The starting design was a nanobody modelled against dynactin subunit 5, with all three CDRs resting on strands and loops near the target's N-terminus.

Target sequence: MELREINYNKGDYVETASGNKVCRQTVLCGSQNIILQGKVIVQSEAIIRGDLANVRTGRYCIISKEAVIRPPYKKFSKGVAFFPLVMGDHVFVGEGSLVSAGVVGSYVYIGKNCVIGRRCILKDCCVIEDNTVLAPETVVPPFTRYGGSPGMNIGDLPECQADLMVDYTRSYYQHFQPTKII

Starting nanobody: EVQLLESGGGEVQPGGSLRLSCAASGFTLSSYGMSWYRQAPGKQREWVSTIDVLGSTNYAESVKGRFTISRDNAKNTLYLQMSSLRAEDTAVYYCARGRPDAIGANREEGLDVWGQGTLVTVKP

Co-folded model of the target and the binder:
């Protein structure tokens, strides 16, 4: 028998046609440039800056409370340009984290209060520990754990990491249900 | 069957007002981003306005301040309130539905269902 979690107030969320659950108290700037492929959860106070450049996620991603998804920029002699932010499937972004990566792969876990610097590349099946600060343009290899400020490789992850992330994010979505109100 | 049916077009004097309606059937309108487009004779179709799944609205610069997009979820209907109409607003107006994975619907490649259009003519 599966455990039942108390999730959210039904009036606080919009369910899109592809099964995304988006809190009404979010800031989705430039919504025409935001693609959430399905069964994505965007929790309260999250910010997605699609007004800066395109933001695309895969399926079963979780954007936790107060997380900020902000496309990266690069300074040039004549000004600043913003680049798209692309995220794969089964990604968890922890509360309060700022993600300015160019690419986040699939099966990636980002902990709480992380700062993912501009144009970082987070490859498949990596884990970013809570409170990690990745310098701009850091490349995190697949199946590695990064931690600290500045973020550094602190170990390898098992080959089953993708399966763990699939299970985690699917279970999260399945148990993310409106509170029954009598 | 998924359908969008526009109505409310017609002839109007410059400075006048019209409200266009787009009745949706076969799907829940509030689960999608929705847009209005228009096509004047001999021109390419152009974006007019979008309302996203959260209810946030955007407008083309040429209509900002004059047109208002809205929807009535109970009636499953999208609206475009047009005021201060000009001769250059003469066009066939189409409503369109965004793809299920798109939050907004102001890009043509991101649209999967179109209505047949309703003609608006602003007479000189």
């Amino acid at each position: 028998m599966e455990l039942r979690e108390i999730n959210y107030n039904k009036g606080d969320y919009v369910e899109t046609a592809s099964g995304n659950k988006v809190c009404r108290q979010t800031v989705l700037c430039g919504s025409q440039n935001i693609i959430l492929q399905g069964k994505v959860i965007v929790q309260s106070e999250a910010i997605i800056r699609g007004d800066l450049a395109n933001v695309r996620t895969g399926r079963y991603c979780i954007i936790s409370k107060e997380a900020v998804i902000r496309p990266p920029y690069k300074k040039f002699s004549k000004g600043v340009a913003f680049f798209p932010l692309v995220m794969g499937d089964h990604v968890f972004v922890g509360e309060g984290s700022l993600v300015s990566a160019g690419v986040v792969g699939s099966y990636v876990y980002i902990g709480k209060n992380c700062v993912i610097g501009r144009r970082c590349i987070l490859k498949d099946c990596c884990v970013i520990e809570d409170n990690t600060v990745l310098a701009p343009e850091t490349v995190v290899p697949p199946f590695t754990r990064y931690g600290g400020s500045p973020g550094m490789n602190i170990g390898d992850l098992p080959e089953c990491q993708a399966d763990l992330m699939v299970d985690y994010t699917r279970s999260y979505y399945q148990h993310f249900q409106p509170t029954k109100i009598i | 069957e998924v359908q969008l049916l526009e109505s409310g077009g017609g002839e109007v004097q410059p400075g006048g007002s019209l409200r266009l309606s787009c009745a949706a059937s076969g799907f829940t309108l509030s689960s999608y981003g929705m847009s209005w487009y228009r096509q004047a004779p001999g021109k390419q179709r152009e974006w007019v306005s979008t309302i996203d799944v959260l209810g946030s609205t955007n407008y083309a610069e040429s209509v900002k301040g004059r047109f208002t997009i809205s929807r009535d979820n109970a009636k499953n209907t999208l609206y475009l309130q047009m005021s201060s109409l000009r001769a250059e607003d003469t066009a066939v107006y189409y409503c369109a539905r965004g793809r299920p994975d798109a939050i907004g619907a102001n890009r043509e490649e991101g649209l999967d269902v179109w209505g047949q259009g309703t003609l608006v003519t602003v007479k000189p």

Numbering is sequential along each chain, not an antibody scheme. CDR1 lay against target T16 and A17, while CDR2 reached target V14, T16, V22, L28 and S31. CDR3 covered target A17, S18 and the stretch from S31 to Q37, pairing its backbone with target I34 and L36. All structures and binding effects here come from computation rather than experiment. Each design was built from the best so far, the parent, and compared with it.

Y32E+N106L was predicted to be strongly unfavorable for binding. Binder Y32 had rested on target A17, and binder N106 on target Q32, but the variant could not be placed reliably. A carboxylate may be a poor partner for alanine's methyl group, though the two swaps weren't separated.

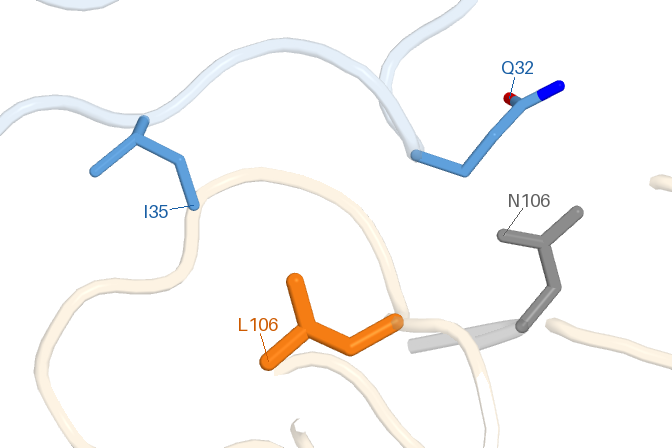
N106L overlaid on the parent's pose near target Q32 and I35, with the old side chain gray, the new one orange and target residues blue. Only one of the repeated predictions is pictured each time, with dashes for its possible hydrogen bonds; the discussion ignores those that don't recur across predictions.

With D101M+I103Y, predicted affinity fell sharply. Binder D101 and I103 had supplied the backbone pairing with target L36 and I34, and no dependable pose remained. Larger side chains may have pushed the backbones apart.

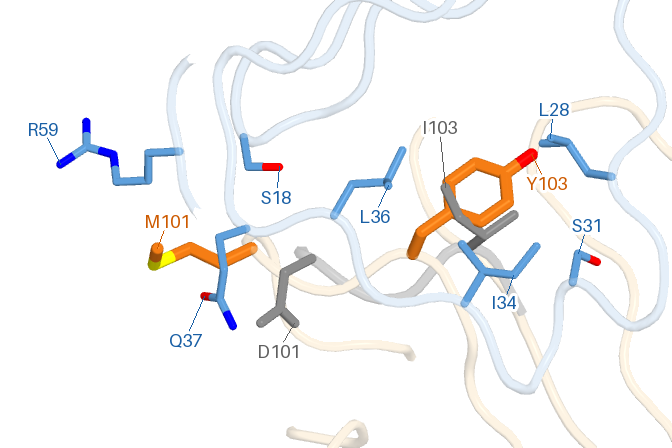
D101M+I103Y near target I34, L36 and Q37.

Once the binder took on N106F+R107Y, its expected engagement was badly impaired. Binder F106 still lay against target Q32, but Y107 only grazed target N33, to which arginine had hydrogen-bonded. Losing that bond is a plausible cause.

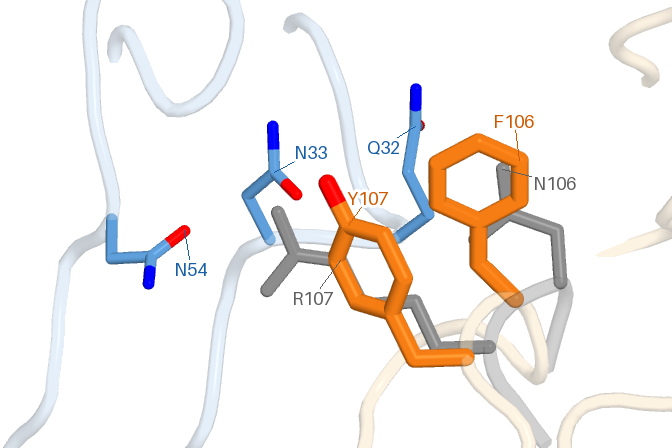
N106F+R107Y beside target Q32, N33 and N54.

Y32F+N106D came out unfavorable in the prediction. Both new side chains kept the old partners, target A17 and Q32 respectively. The binder lost a hydroxyl and gained a negative charge, but the contacts don't explain the decline.

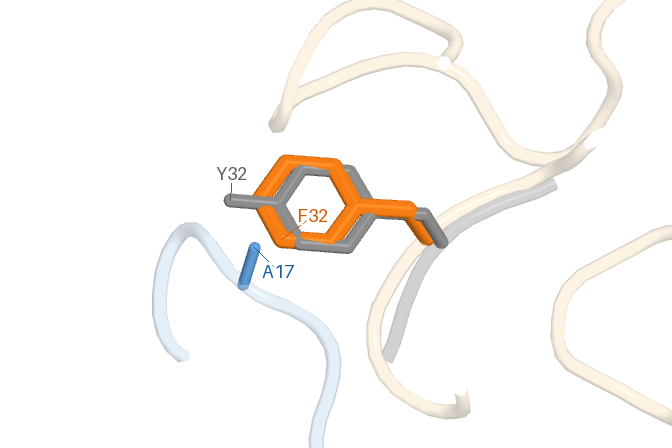
Y32F next to target A17.

Next came I103M+G104N, and predicted affinity improved. Binder M103 kept isoleucine's contacts with target S31, I34 and L36, including the backbone bond to I34, and also reached L28. Where glycine had made a backbone-to-backbone bond with target S31, binder N104 hydrogen-bonded to that serine and nestled against it and target Q32. Elsewhere, the binder's own S31 gained a hydrogen bond to the backbone of target E15. Flexible methionine probably suited the hydrophobic patch, and asparagine the polar loop, though neither can be credited alone. This design became the parent.

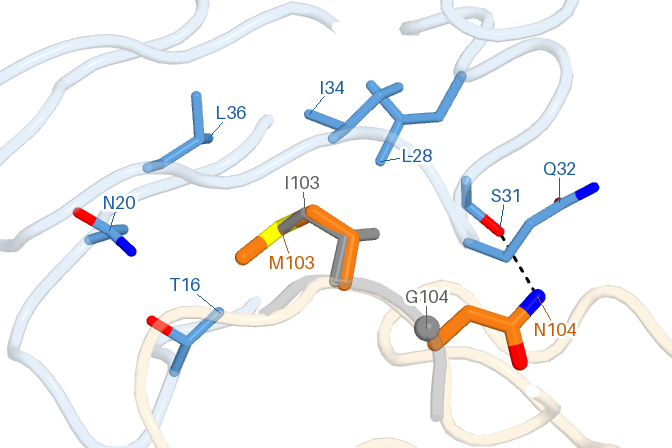
I103M+G104N among target L28, S31, Q32, I34 and L36.

Given Y32F+D52Q, the binder was expected to engage far less well. Binder Y32 had touched target A17 and D52 had hydrogen-bonded to target S31, but the variant's position was uncertain. Glutamine, longer and neutral, may not have reproduced aspartate's bond.

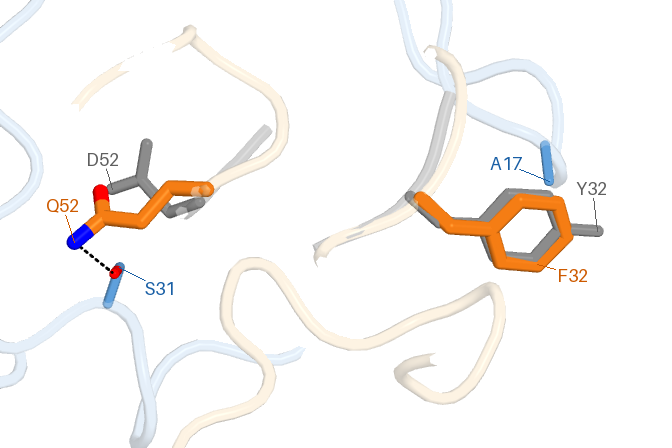
Y32F+D52Q with target A17 and S31.

D52H+N106V was computed to be highly unfavorable. No trustworthy pose showed what replaced binder D52's bond to target S31 or N106's contact with target Q32. Both replacements of D52 had fared badly, suggesting that a short hydrogen-bond acceptor suited the serine, although neither came alone.

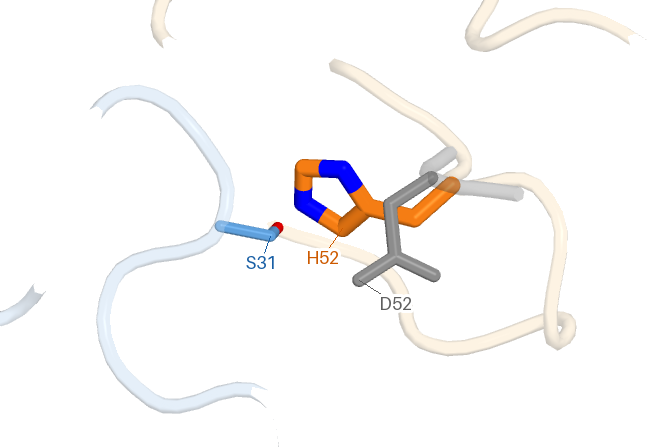
D52H overlaid on the parent's pose beside target S31.

After V53S+D101N, modelled affinity dropped steeply. Binder V53 had leaned on target T16, and D101 on target I35 and Q37, whereas the variant found no convincing placement. Asparagine is about aspartate's size, so the lost charge or valine's lost nonpolar surface seemed likelier causes than crowding.

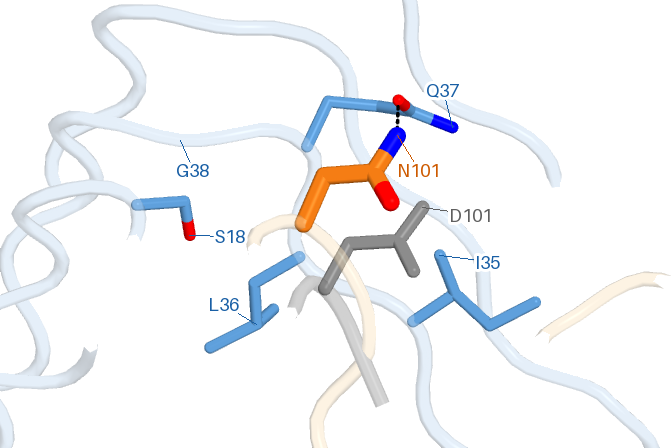
D101N near target S18, I35, L36 and Q37.

When the binder carried S30K+P100G, its predicted engagement was greatly weakened. Binder S30 had only brushed target V14, and lysine found no consistent partner. G100 kept the backbone bond to target S18 but lost proline's packing against A17 and S18. Glycine may also have loosened CDR3, and a new contact between binder R107 and target Q32 did not compensate.

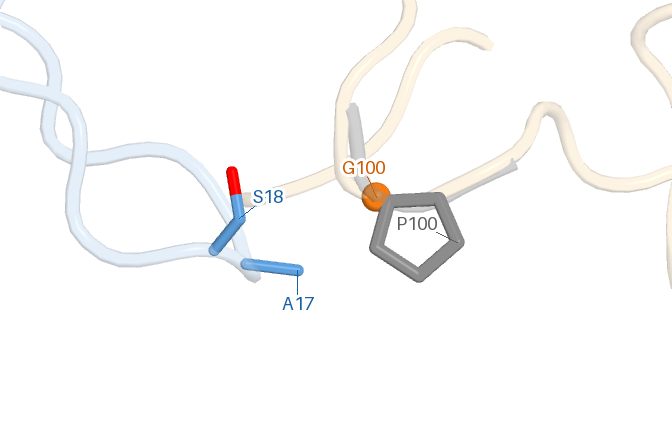
P100G beside target A17 and S18.

M103W+N104H was very unfavorable for predicted binding. The parent's methionine and asparagine had fitted against target L28, S31, Q32, I34 and L36, but the variant had no reliable pose. Two rigid rings may have been too much for that space.

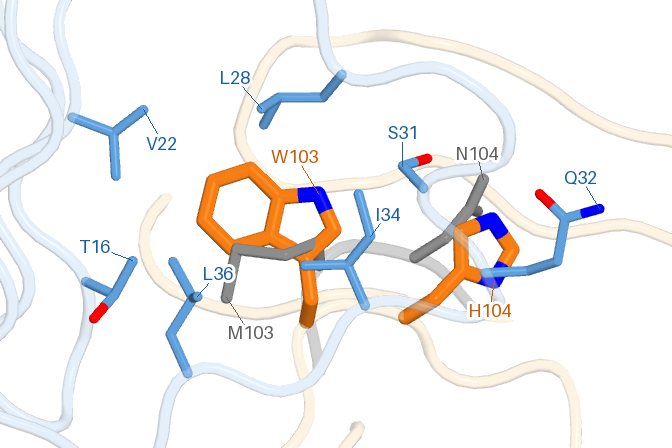
M103W+N104H amid target L28, S31, Q32, I34 and L36.

With P100H+N104Q, computed affinity was much worse. Binder P100 had sat at target A17 and S18, and N104 at target S31 and Q32; their replacements couldn't be located with confidence. Losing proline's rigidity or lengthening the amide could each have disturbed the loop.

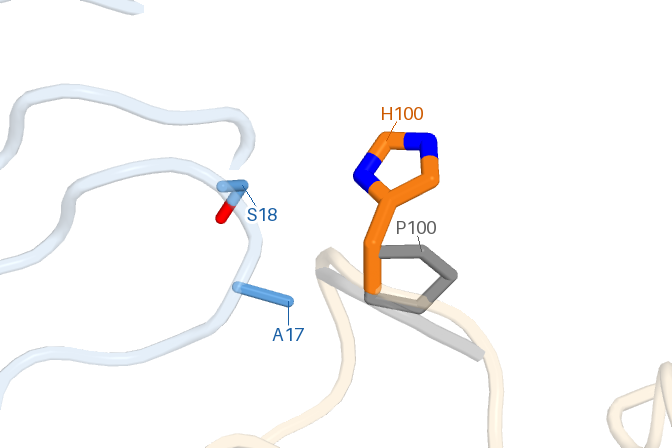
P100H beside target A17 and S18.

On taking up S30N+R107Y, the binder was expected to engage less well. Binder N30 skimmed target V14 just as serine had, while Y107 gave up the hydrogen bond to target N33 for a faint touch on Q32. That again pointed to arginine's bond being useful.

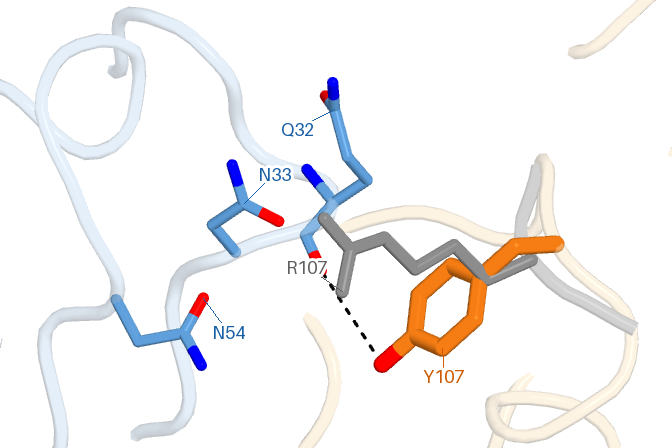
R107Y near target Q32, N33 and N54.

D101F+M103F was modelled as strongly unfavorable. Both binder positions had held the target's I34 to L36 strand, and no credible pose emerged afterward. As with tyrosine and tryptophan at 103, aromatic bulk may have obstructed the backbone pairing.

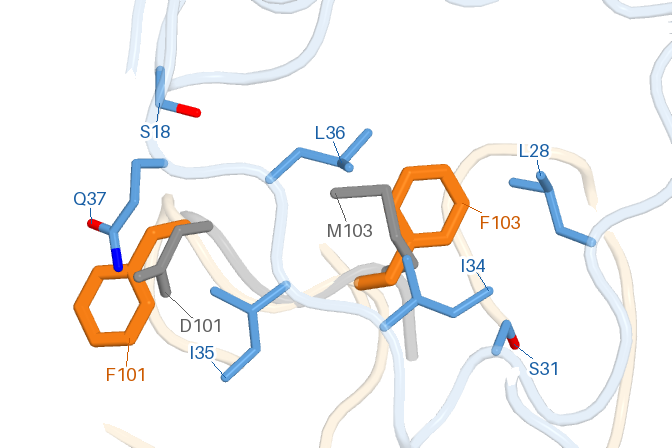
D101F+M103F along target I34, I35, L36 and Q37.

Then came L54Y+D101F, and predicted affinity worsened greatly. Binder position 54 moved from target V14, V22 and L28 to P158. Position 101 left target I35, L36 and Q37 for V127, Q161 and L164, with a backbone bond to R145. These contacts belonged to a different pose, and probably signalled a poor fit at the original site.

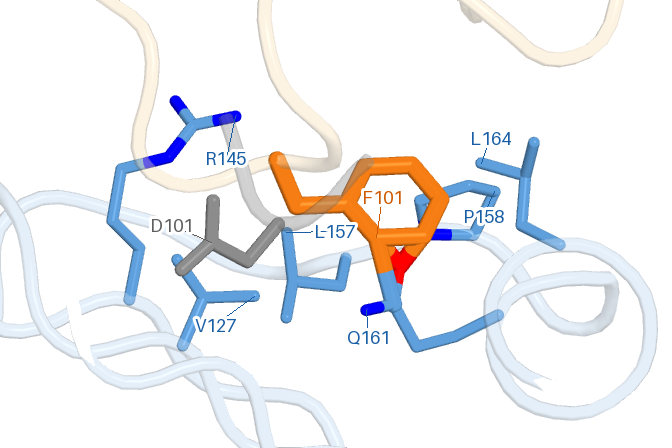
D101F, with the parent overlaid on the variant's pose, near target V127, R145, Q161 and L164.

With M103I+R107Y in place, the binder's expected engagement was severely impaired. The swaps removed the methionine that had reached target L28 and the arginine bonded to target N33, leaving the pose unresolved. Isoleucine had been tolerated in the starting design, so the trouble may have been its combination with binder N104 or Y107.

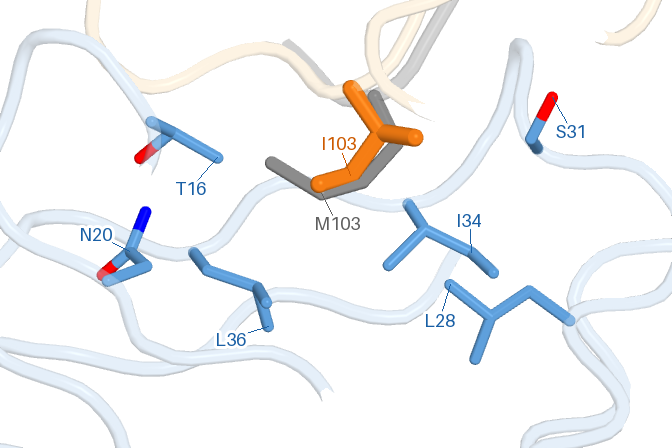
M103I among target L28, S31, I34 and L36.

Y32R+D101T was heavily unfavorable in the prediction. Binder Y32 had covered target A17, and D101 had lain along target I35 to Q37, but the variant lacked a dependable placement. A charge beside alanine, or the loss of aspartate, could have been responsible.

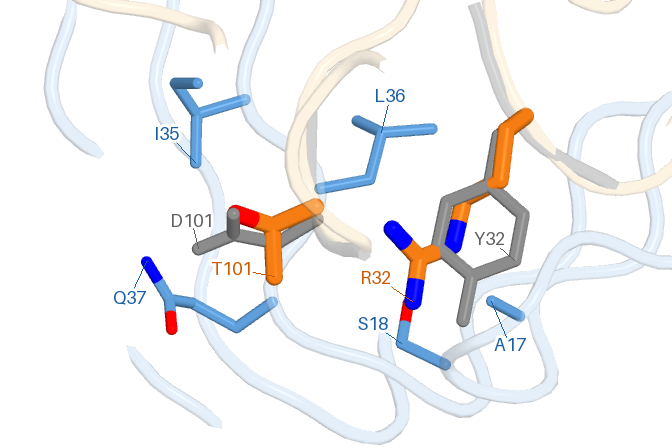
Y32R+D101T near target A17, I35, L36 and Q37.

With S30D+N106H, computed affinity improved. Binder D30 only grazed target V14, as serine had, and H106 lay against target Q32, as asparagine had, so the contacts don't explain the gain. Histidine may have offered glutamine a broader polar surface, or the added charge may have helped. Both swaps were carried into the new parent.

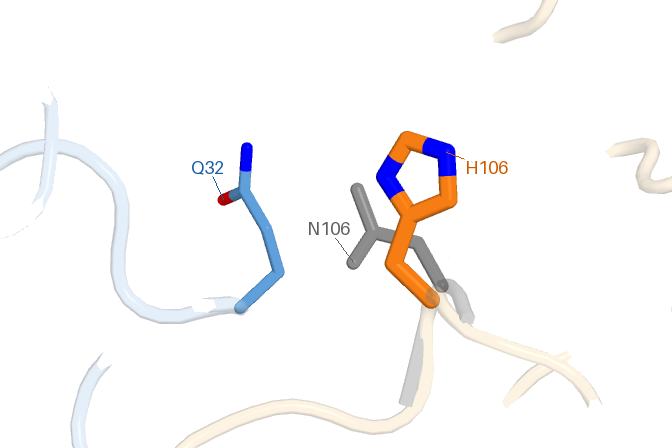
N106H next to target Q32.

Once the binder took on Y32V+N104Y, its modelled engagement was far poorer. Binder Y32 had met target A17, and N104 had bonded to target S31, while the variant couldn't be positioned reliably. Valine may have been too short, or tyrosine too large for the target loop.

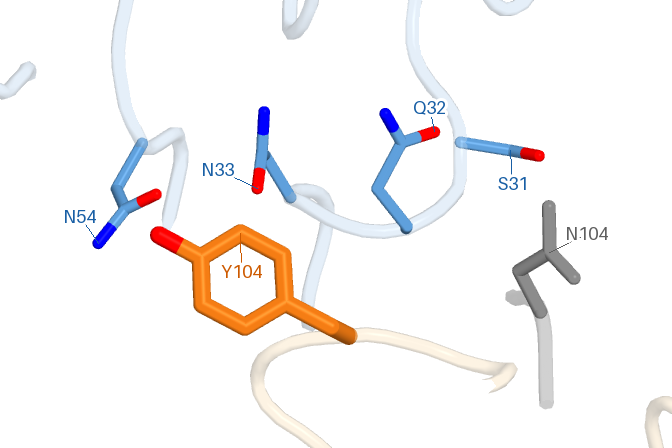
N104Y overlaid on the parent's pose near target S31, Q32 and N33.

The best design overall was S30D+I103M+G104N+N106H. It was predicted to bind better than the start, with moderate confidence in its modelled interface.

Final nanobody: EVQLLESGGGEVQPGGSLRLSCAASGFTLDSYGMSWYRQAPGKQREWVSTIDVLGSTNYAESVKGRFTISRDNAKNTLYLQMSSLRAEDTAVYYCARGRPDAMNAHREEGLDVWGQGTLVTVKP

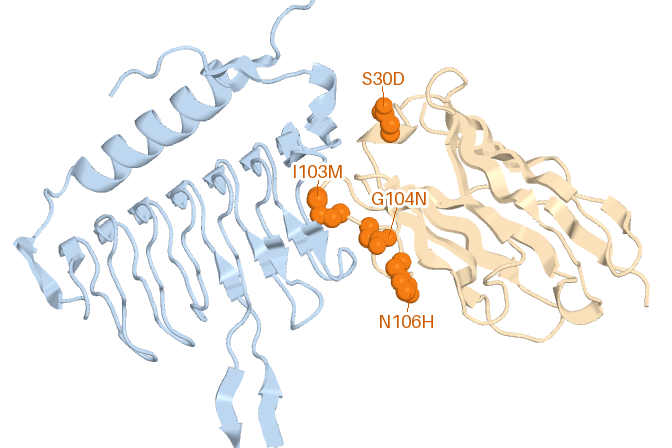
The final complex, with the target pale blue, the binder pale orange and side chains that differ from the start as orange spheres.

For this target, the predictions favored a CDR3 that paired its backbone with target I34 and L36, using aspartate at binder 101 and flexible, hydrophobic methionine at 103. They favored polar partners for the target's S31 to N33 loop: binder D52, N104, H106 and R107. Binder S31, Y32, V53 and P100 covered target E15 to S18, L54 supplied an aliphatic side chain for target V14, V22 and L28, and aspartate was accepted at peripheral position 30.

The predictions argued against aromatic rings at binder 101, 103 or 104, and against replacing Y32, D52, P100, D101 or R107. Every design changed two residues at once, so these preferences for single positions remain inferences.